# A nanobody against the side of a four-helix bundle

The side of a helix is awkward to bind, because its backbone hydrogen bonds are mostly satisfied already and a partner must work with the side chains. On this four-helix bundle protein from Bacteroidota, those side chains offered a mix of greasy patches and charged groups, beside an N-terminal loop.

Target sequence: MATIQSFEDLKVWQKSRILCNEIFDLITTGKFSKDFALVDQINKSSGSVMDNIAEGFGRMGNKEFINFLTYTYGSALECKSQLYRALDRKYMSKEKSEELFDLIEEIKKMTNALISYLGHSDLKGQKFKVRDNKKG

Starting nanobody: EVQLVESGGGLVQAGGSLRLSCAASGFTSNDLLMTWYRQAPGKEREWVAAITSDGITNYADSVKGRFTISRDNSKNTVYLQMNSLKPEDTAVYYCNVLEIIRGGNLAEYWGQGTQVTVSS

A model of the two together, with the target as the first chain:
């Protein structure tokens, strides 16, 4: 057993961090790196996937965590839409696009499973609470 | 004490079926998020399917239509029925549980894994 004491312990956050690293590698090389508008958009959307999980974990209660996880879900969809534009512009191989789409779908489904659990647990009176970690 | 015990792995020919079980003992409630992950050699651990205590299911696209997750709440046991198996399904399959515990924290538990090998 490992108590989840920080957002870094969440598997969905860890997967989102992998997505962000993959996106960074993609947008800093080749033709993609010169499409400044799309680079800016996807860097923000992929970062939001990761960051909304962390922020939601830092909030009190199931409903706040669910709200931020919903934002993660939306940002993952936005990132996927931007990857279709990158694929259409030939910035990555078809094999690479399939890997990233699978990773995004994995994150979406992990996020949805957690949302469903937190919502159900709230109805049963079991409440997620974040402990204040005073290290700042 | 909490324990997760996976069983049902083995060697099977392509097109075959296996049924994995994960028996969860030592939990004080049925309100668990139960998930199967898998890890093939040299690859990242991959989320496969999840089920809530009220039976809401979700599946990875790679297994949708072939795998079925189910649970028996009276035994706190989750099952993964794996049909139409392919060589790419070869992996160690891990049972994972999340629960909200006393004090409001999330706790995560892992089984030891069970090997599934699909020969062509």
């Amino acid at each position: 057993m490992a108590t989840i004491q920080s957002f870094e312990d969440l598997k969905v956050w860890q997967k989102s961090r992998i997505l962000c690293n993959e996106i960074f590698d993609l947008i800093t090389t080749g033709k993609f790196s010169k499409d400044f508008a799309l680079v800016d958009q996807i860097n923000k959307s992929s970062g939001s996937v990761m960051d909304n999980i962390a922020e939601g974990f830092g909030r009190m209660g199931n409903k706040e965590f669910i709200n931020f996880l919903t934002y993660t879900y939306g940002s993952a969809l936005e990132c996927k839409s931007q990857l279709y534009r990158a694929l259409d512009r030939k910035y990555m191989s078809k094999e690479k696009s399939e890997e990233l789409f699978d990773l995004i779908e994995e994150i979406k489904k992990m996020t949805n499973a957690l949302i469903s659990y937190l919502g159900h647990s709230d109805l049963k009176g079991q409440k997620f609470k974040v402990r204040d970690n005073k290290k700042g | 004490e909490v324990q997760l015990v996976e069983s049902g792995g083995g060697l099977v020919q392509a097109g075959g079926s296996l049924r994995l079980s994960c028996a969860a003992s030592g939990f004080t409630s049925n309100d668990l998020l139960m998930t199967w992950y898998r890890q093939a050699p040299g690859k990242e651990r991959e989320w496969v399917a999840a089920i809530t205590s009220d039976g809401i299911t979700n599946y990875a696209d790679s297994v949708k239509g072939r795998f079925t997750i189910s649970r028996d709440n009276s035994k706190n046991t989750v099952y993964l029925q794996m049909n139409s198996l392919k060589p790419e399904d070869t992996a160690v399959y891990y049972c994972n549980v999340l629960e909200i515990i006393r004090g409001g924290n999330l706790a995560e538990y892992w089984g030891q894994g069970t090997q599934v090998t699909v020969s062509s």

Structures and outcomes here were all computed, not measured, with binding predicted from a model's score for the interface. Numbering is sequential along each chain, not by an antibody scheme.

At the start, the nanobody's CDR1, CDR2 and part of its framework lay along the target helix bearing Lys109, Tyr117 and His120. CDR3 paired its backbone with target Ala2 and Ile4. Each mutant of the nanobody was made from, and compared with, the best design so far.

## CDR3 at the N-terminal loop, CDR2 along the helix

Leucine in place of Ile101, with proline in place of Asn105, gave a mutant that was inferior by the score. Asn105 had rested against target Thr3, whereas proline only grazed target Ile4, and the leucine found no lasting partner. Binder Ile100 also lost target Lys127. Proline's rigid backbone may have suited this loop poorly.

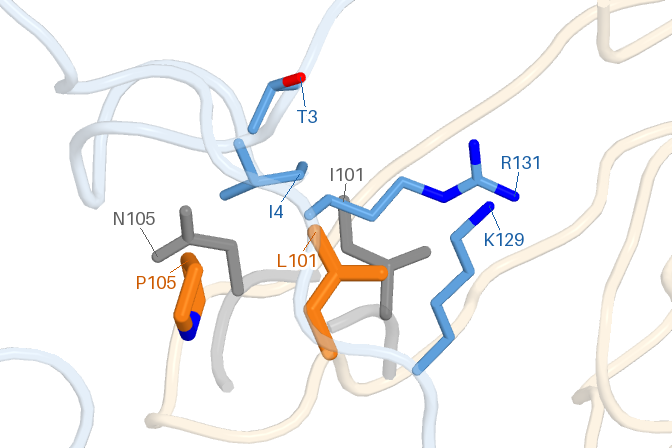
Proline at 105 and leucine at 101 near target Thr3 and Ile4, with old side chains gray, new ones orange and target residues blue. The close-ups each come from a single predicted structure, whose polar contacts are dashed; the text goes by what most predictions agree on, which may be fewer bonds.

Phenylalanine in place of Asn58 and tryptophan in place of Leu106 had a strongly negative predicted effect. Asn58 had hydrogen-bonded to the backbone of target Lys109, while Leu106 had lain against target Ile4 and Phe128. The mutant could not be placed reliably, so crowding by the rings is only a guess.

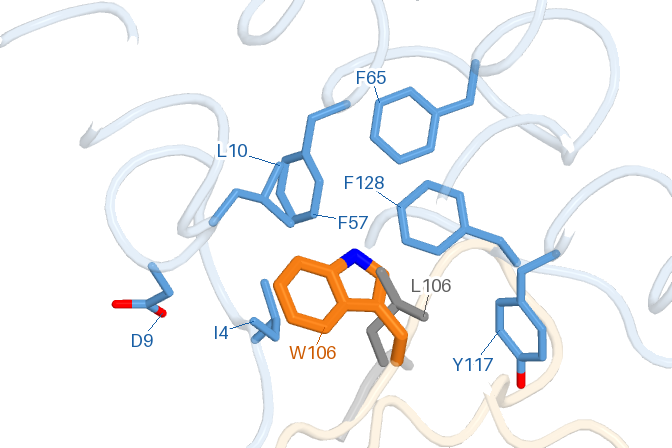
Tryptophan at 106, laid onto the earlier pose, with target Ile4, Phe65, Tyr117 and Phe128.

With arginine in place of both Ile101 and Asn105, the nanobody was far less likely to bind, by the model. Arg101 reached target Met1, but Arg105 loosened the contact with target Thr3 and merely brushed target Lys129 and Asp132. Binder Tyr37 and Ile100 also lost target Met110 and Lys127, respectively, and neither new charge gained a salt bridge.

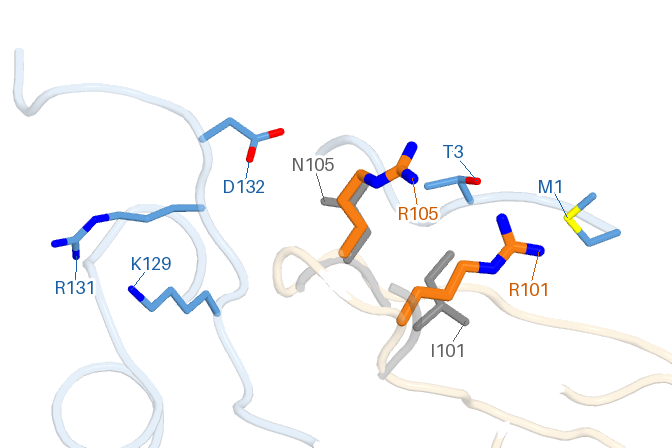
Arginines at 101 and 105 with target Met1, Thr3, Lys129 and Asp132.

Threonine in place of Asp54, together with aspartate in place of Leu106, was much inferior by the score. No dependable pose emerged. Asp54 had hydrogen-bonded to target His120, and Leu106 had occupied hydrophobic surroundings where a carboxylate would probably pay dearly for shedding its water.

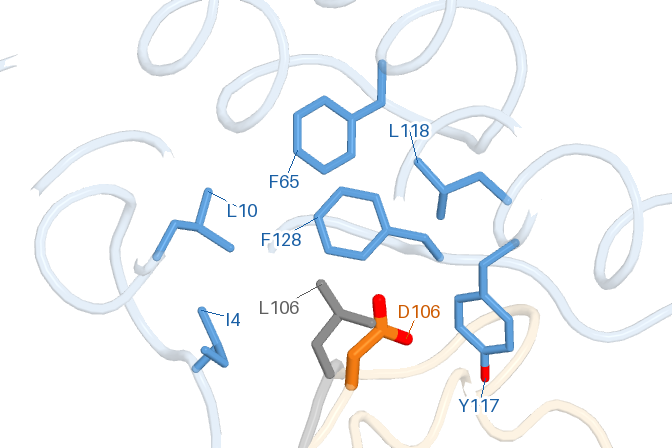
Aspartate at 106, laid onto the earlier pose, with target Ile4, Leu10, Phe65 and Phe128.

For phenylalanine in place of Thr52 and asparagine in place of Ile56, the predicted effect was sharply negative. Both original residues had met target Ser116, Thr52 closely and Ile56 faintly. A ring may not fit so near the helix, but the model gave no trustworthy arrangement to check. The starting design remained the best so far.

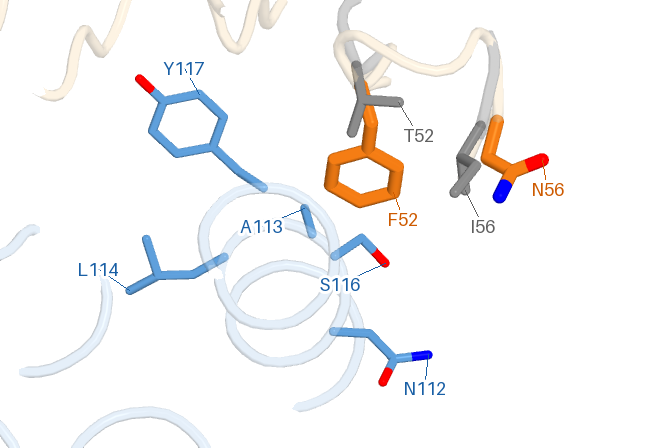
Phenylalanine at 52 and asparagine at 56, laid onto the earlier pose, with target Ala113, Ser116 and Tyr117.

## The tip and base of CDR3

Glutamate in place of Gly103, with glutamine in place of Asn105, was superior by the score. Gly103 had only skimmed target Lys129, but Glu103 lay against target Asn62 and hydrogen-bonded to its backbone. The backbone of binder Gly104 bonded to the same asparagine, and Gln105 kept the contact with target Thr3.

Elsewhere, binder Ile100 exchanged target Lys127 and Phe128 for Leu118, binder Thr52 gained target Tyr117, and binder Tyr37 lost target Met110. A new anchor for the loop tip seems the likeliest explanation, though the edits were not separated. Both were carried forward.

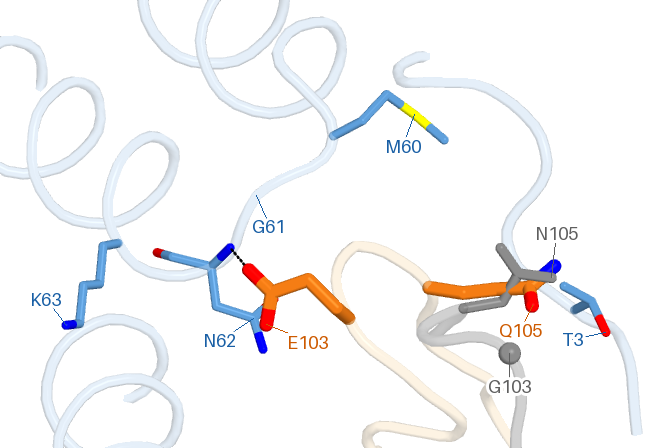
Glutamate at 103 and glutamine at 105 with target Thr3 and Asn62, the old binder laid onto the new pose.

Methionine in place of Leu98 and leucine in place of Tyr109 made binding more likely, by the model. Met98 kept glancing contacts with target Ile4, Leu114 and Tyr117 and added one with target Leu10. Leu109 stayed on target Met1, now joined by binder Val2 and Phe27, although binder Glu108 lost its salt bridge to target Lys11. Fuller enclosure of that terminal methionine may have outweighed the loss. Both edits were kept.

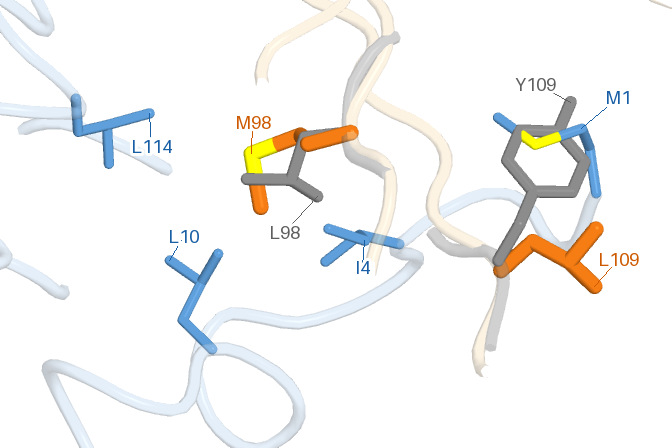
Methionine at 98 and leucine at 109 with target Met1, Ile4, Leu10 and Leu114.

## The helix face under CDR1 and CDR2

Glutamine in place of Ser53, with aspartate in place of Asn58, had a positive predicted effect. Serine had hydrogen-bonded to target His120; the longer glutamine bonded to that residue's backbone and lay against both it and target Tyr117. Asn58 had by then been only weakly engaged, whereas Asp58 formed a salt bridge with target Lys109. Either could have helped, and this mutant became the best design so far.

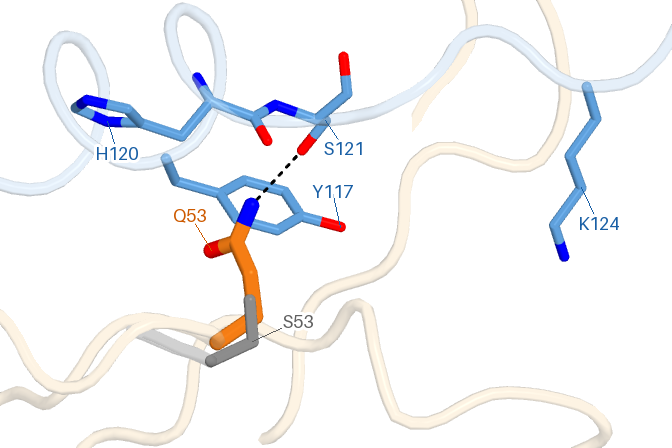
Glutamine at 53 with target Tyr117, His120 and Ser121.

A mutant with tyrosine in place of Leu33 and methionine in place of Leu109 was far inferior by the score. Tyr33 kept target Tyr117 and added target Ala113, and Met109 still met target Met1. However, binder Thr52 lost target Ser116, and binder Met98 lost the packing it had acquired against target Leu114. Perhaps the larger ring propped its neighbours off the helix.

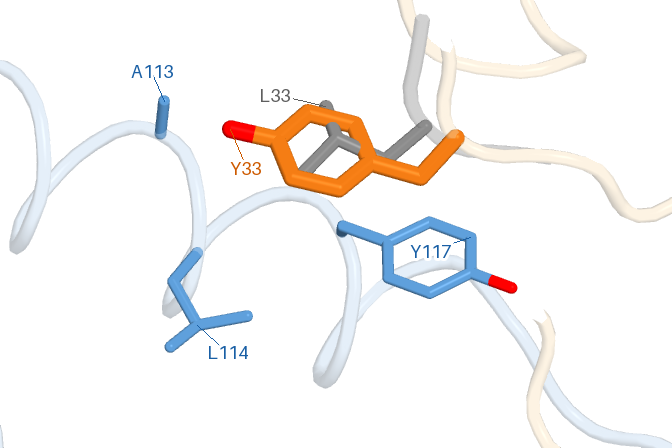
Tyrosine at 33 with target Ala113, Leu114 and Tyr117.

## Across the helix and the target's loops

Asparagine in place of Asp58 and glycine in place of Glu103 left the nanobody less likely to bind, by the model. The salt bridge from position 58 to target Lys109 gave way to a hydrogen bond with the lysine's backbone. Gly103 held nothing steadily, and binder Gly104 lost its bond to target Asn62. Two separate sites changed, so the cost cannot be assigned to one.

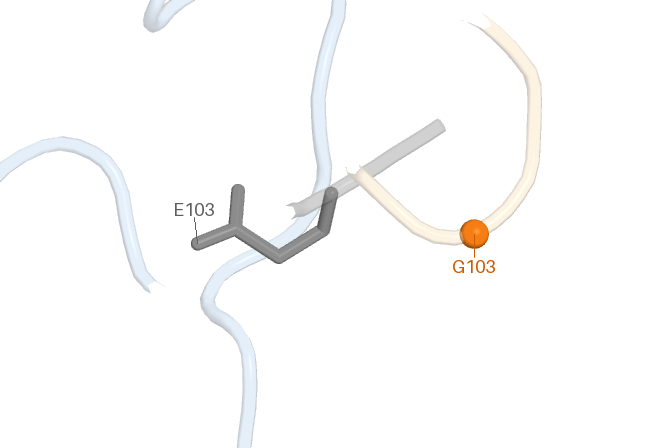
Glycine at 103, with the old binder laid onto the new pose.

With glycine in place of Glu103 and tyrosine in place of Leu109, the predicted effect was negative. Position 103 gave up its bonds to target Asn62. Tyrosine still touched target Met1, but binder Val2 and Phe27 no longer did, suggesting that the smaller leucine had let them close in. Binder Gln53 also slipped off target Tyr117.

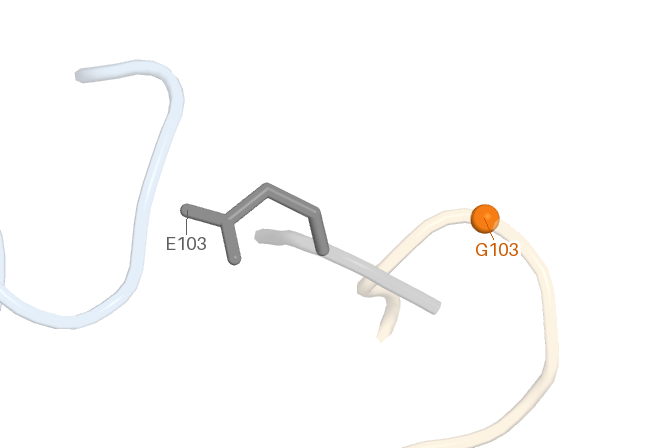
Glycine replacing Glu103, with the earlier binder superimposed on the new pose.

Tyrosine in place of Gly104, with lysine in place of Leu106, made binding much less likely, by the model. The original residues had made backbone hydrogen bonds to target Asn62 and Ile4, respectively. No credible pose was found. Burying a charge or losing glycine's flexibility could each have been responsible.

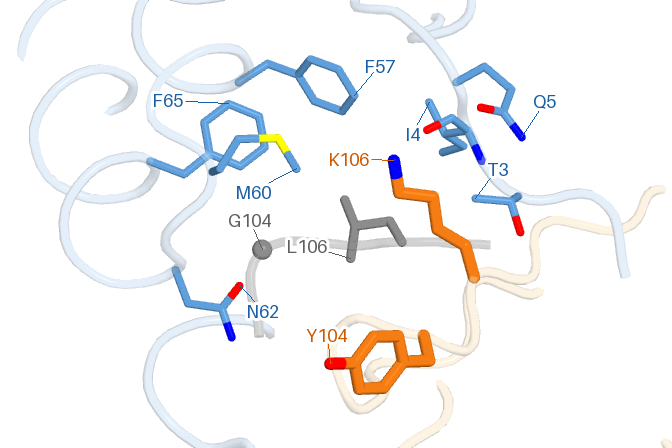
Lysine at 106 and tyrosine at 104, laid onto the earlier pose, with target Ile4, Asn62 and Phe65.

Leucine in place of Gln105 and isoleucine in place of Leu106 proved inferior by the score. Contacts with target Thr3 and Ile4 survived, and Ile106 added target Phe65. Yet hydrogen bonds were lost from binder Gly104 to target Asn62 and from binder Gln53 to target His120. Isoleucine branches closer to the backbone and might have shifted the loop, but the edited residues' own contacts did not explain the result.

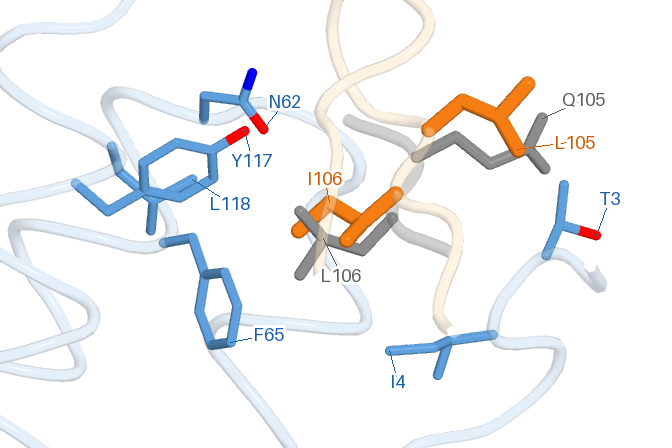
Isoleucine at 106 and leucine at 105 with target Thr3, Ile4, Asn62 and Phe65.

Glutamate in place of Asp54, paired with glycine in place of Glu103, had a negative predicted effect. Glu54 added a hydrogen bond to target His120, which the aspartate by then only leaned against. That apparently did not repay the loss of the loop tip's bonds to target Asn62, binder Gln53's bond to target His120 and binder Met98's packing against target Leu114.

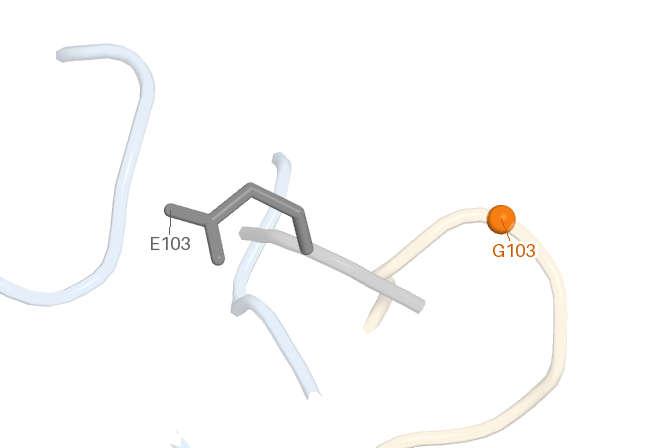
The edit to glycine at 103, with the old binder overlaid on the new pose.

Valine in place of Leu33 and leucine in place of Ala50 gave a mutant that was far inferior by the score. Leu33 had rested on target Tyr117, and Ala50 had just reached target Ala113. The model could not settle on an arrangement for the complex. Valine may have been too short to meet the tyrosine, or leucine at 50 too large for the space beside the helix.

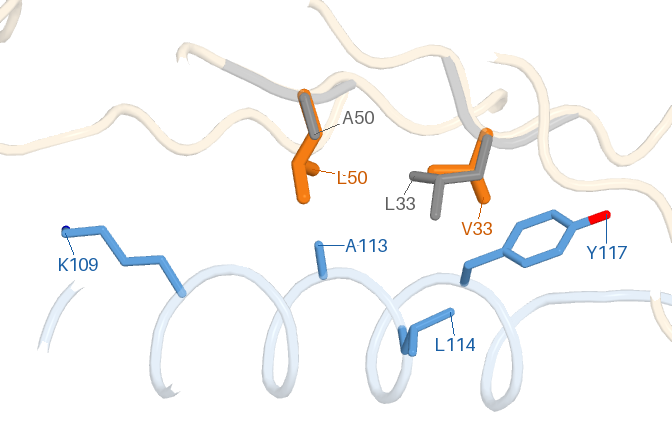
Valine at 33 and leucine at 50, laid onto the earlier pose, with target Ala113, Leu114 and Tyr117.

Serine in place of Gln53 and glycine in place of Glu103 produced a mutant less likely to bind, by the model. Neither small residue kept a stable contact, where their predecessors had held target Tyr117, His120 and Asn62. Binder Thr52 lost target Ser116, and binder Gly104 its hydrogen bond. The shorter residues probably lacked the reach.

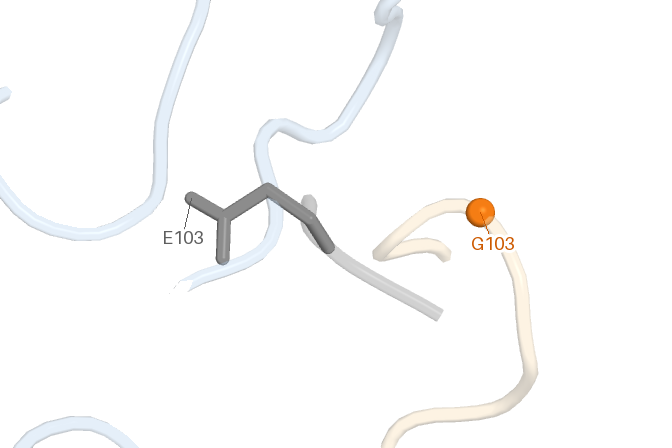
Glycine in place of Glu103, with the earlier binder laid onto the new pose.

## The whole interface

The best design overall carried Gln53, Asp58, Met98, Glu103, Gln105 and Leu109. It was far superior to the starting nanobody by the score, and its interface was predicted with confidence.

Final nanobody: EVQLVESGGGLVQAGGSLRLSCAASGFTSNDLLMTWYRQAPGKEREWVAAITQDGITDYADSVKGRFTISRDNSKNTVYLQMNSLKPEDTAVYYCNVMEIIREGQLAELWGQGTQVTVSS

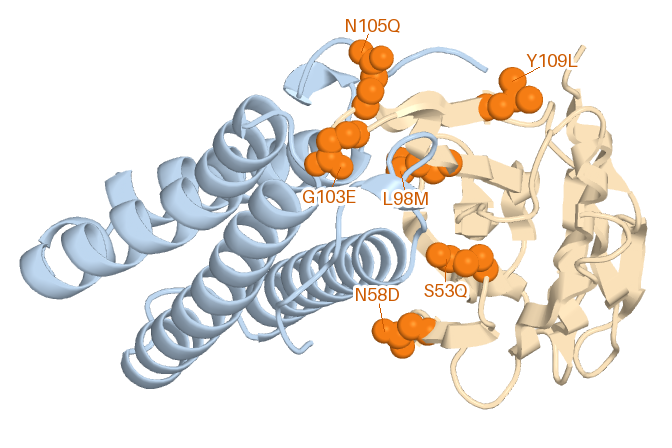
The final complex, with the target pale blue, the binder pale orange and the side chains that differ from the start as orange spheres.

Along the helix, the predictions favored a close fit with polar edges. Binder Leu33, Thr52 and Ile100 gathered around target Tyr117, binder Met98 met target Leu114, and framework Tyr37 and Trp47 covered target Met110. At the edges, the preferred pairing was a long polar side chain at 53 for target His120 and an acid at 58 for target Lys109.

In CDR3, they favored glutamate at 103 and glycine at 104 to hold target Asn62, glutamine at 105 beside target Thr3, and leucines at 106 and 109 against target Ile4 and Met1, with the backbone pairing to target Ala2 and Ile4 intact. Every mutant that restored glycine at 103 was inferior by the score, whatever its other edit.

The predictions argued against a charge or a large ring at 106, added bulk at 50, 52 or 104, resizing Leu33, and proline or arginine at 105. Because every edit came with a partner, these preferences are inferences, firmest at 103 and 106, where several different mutants agreed.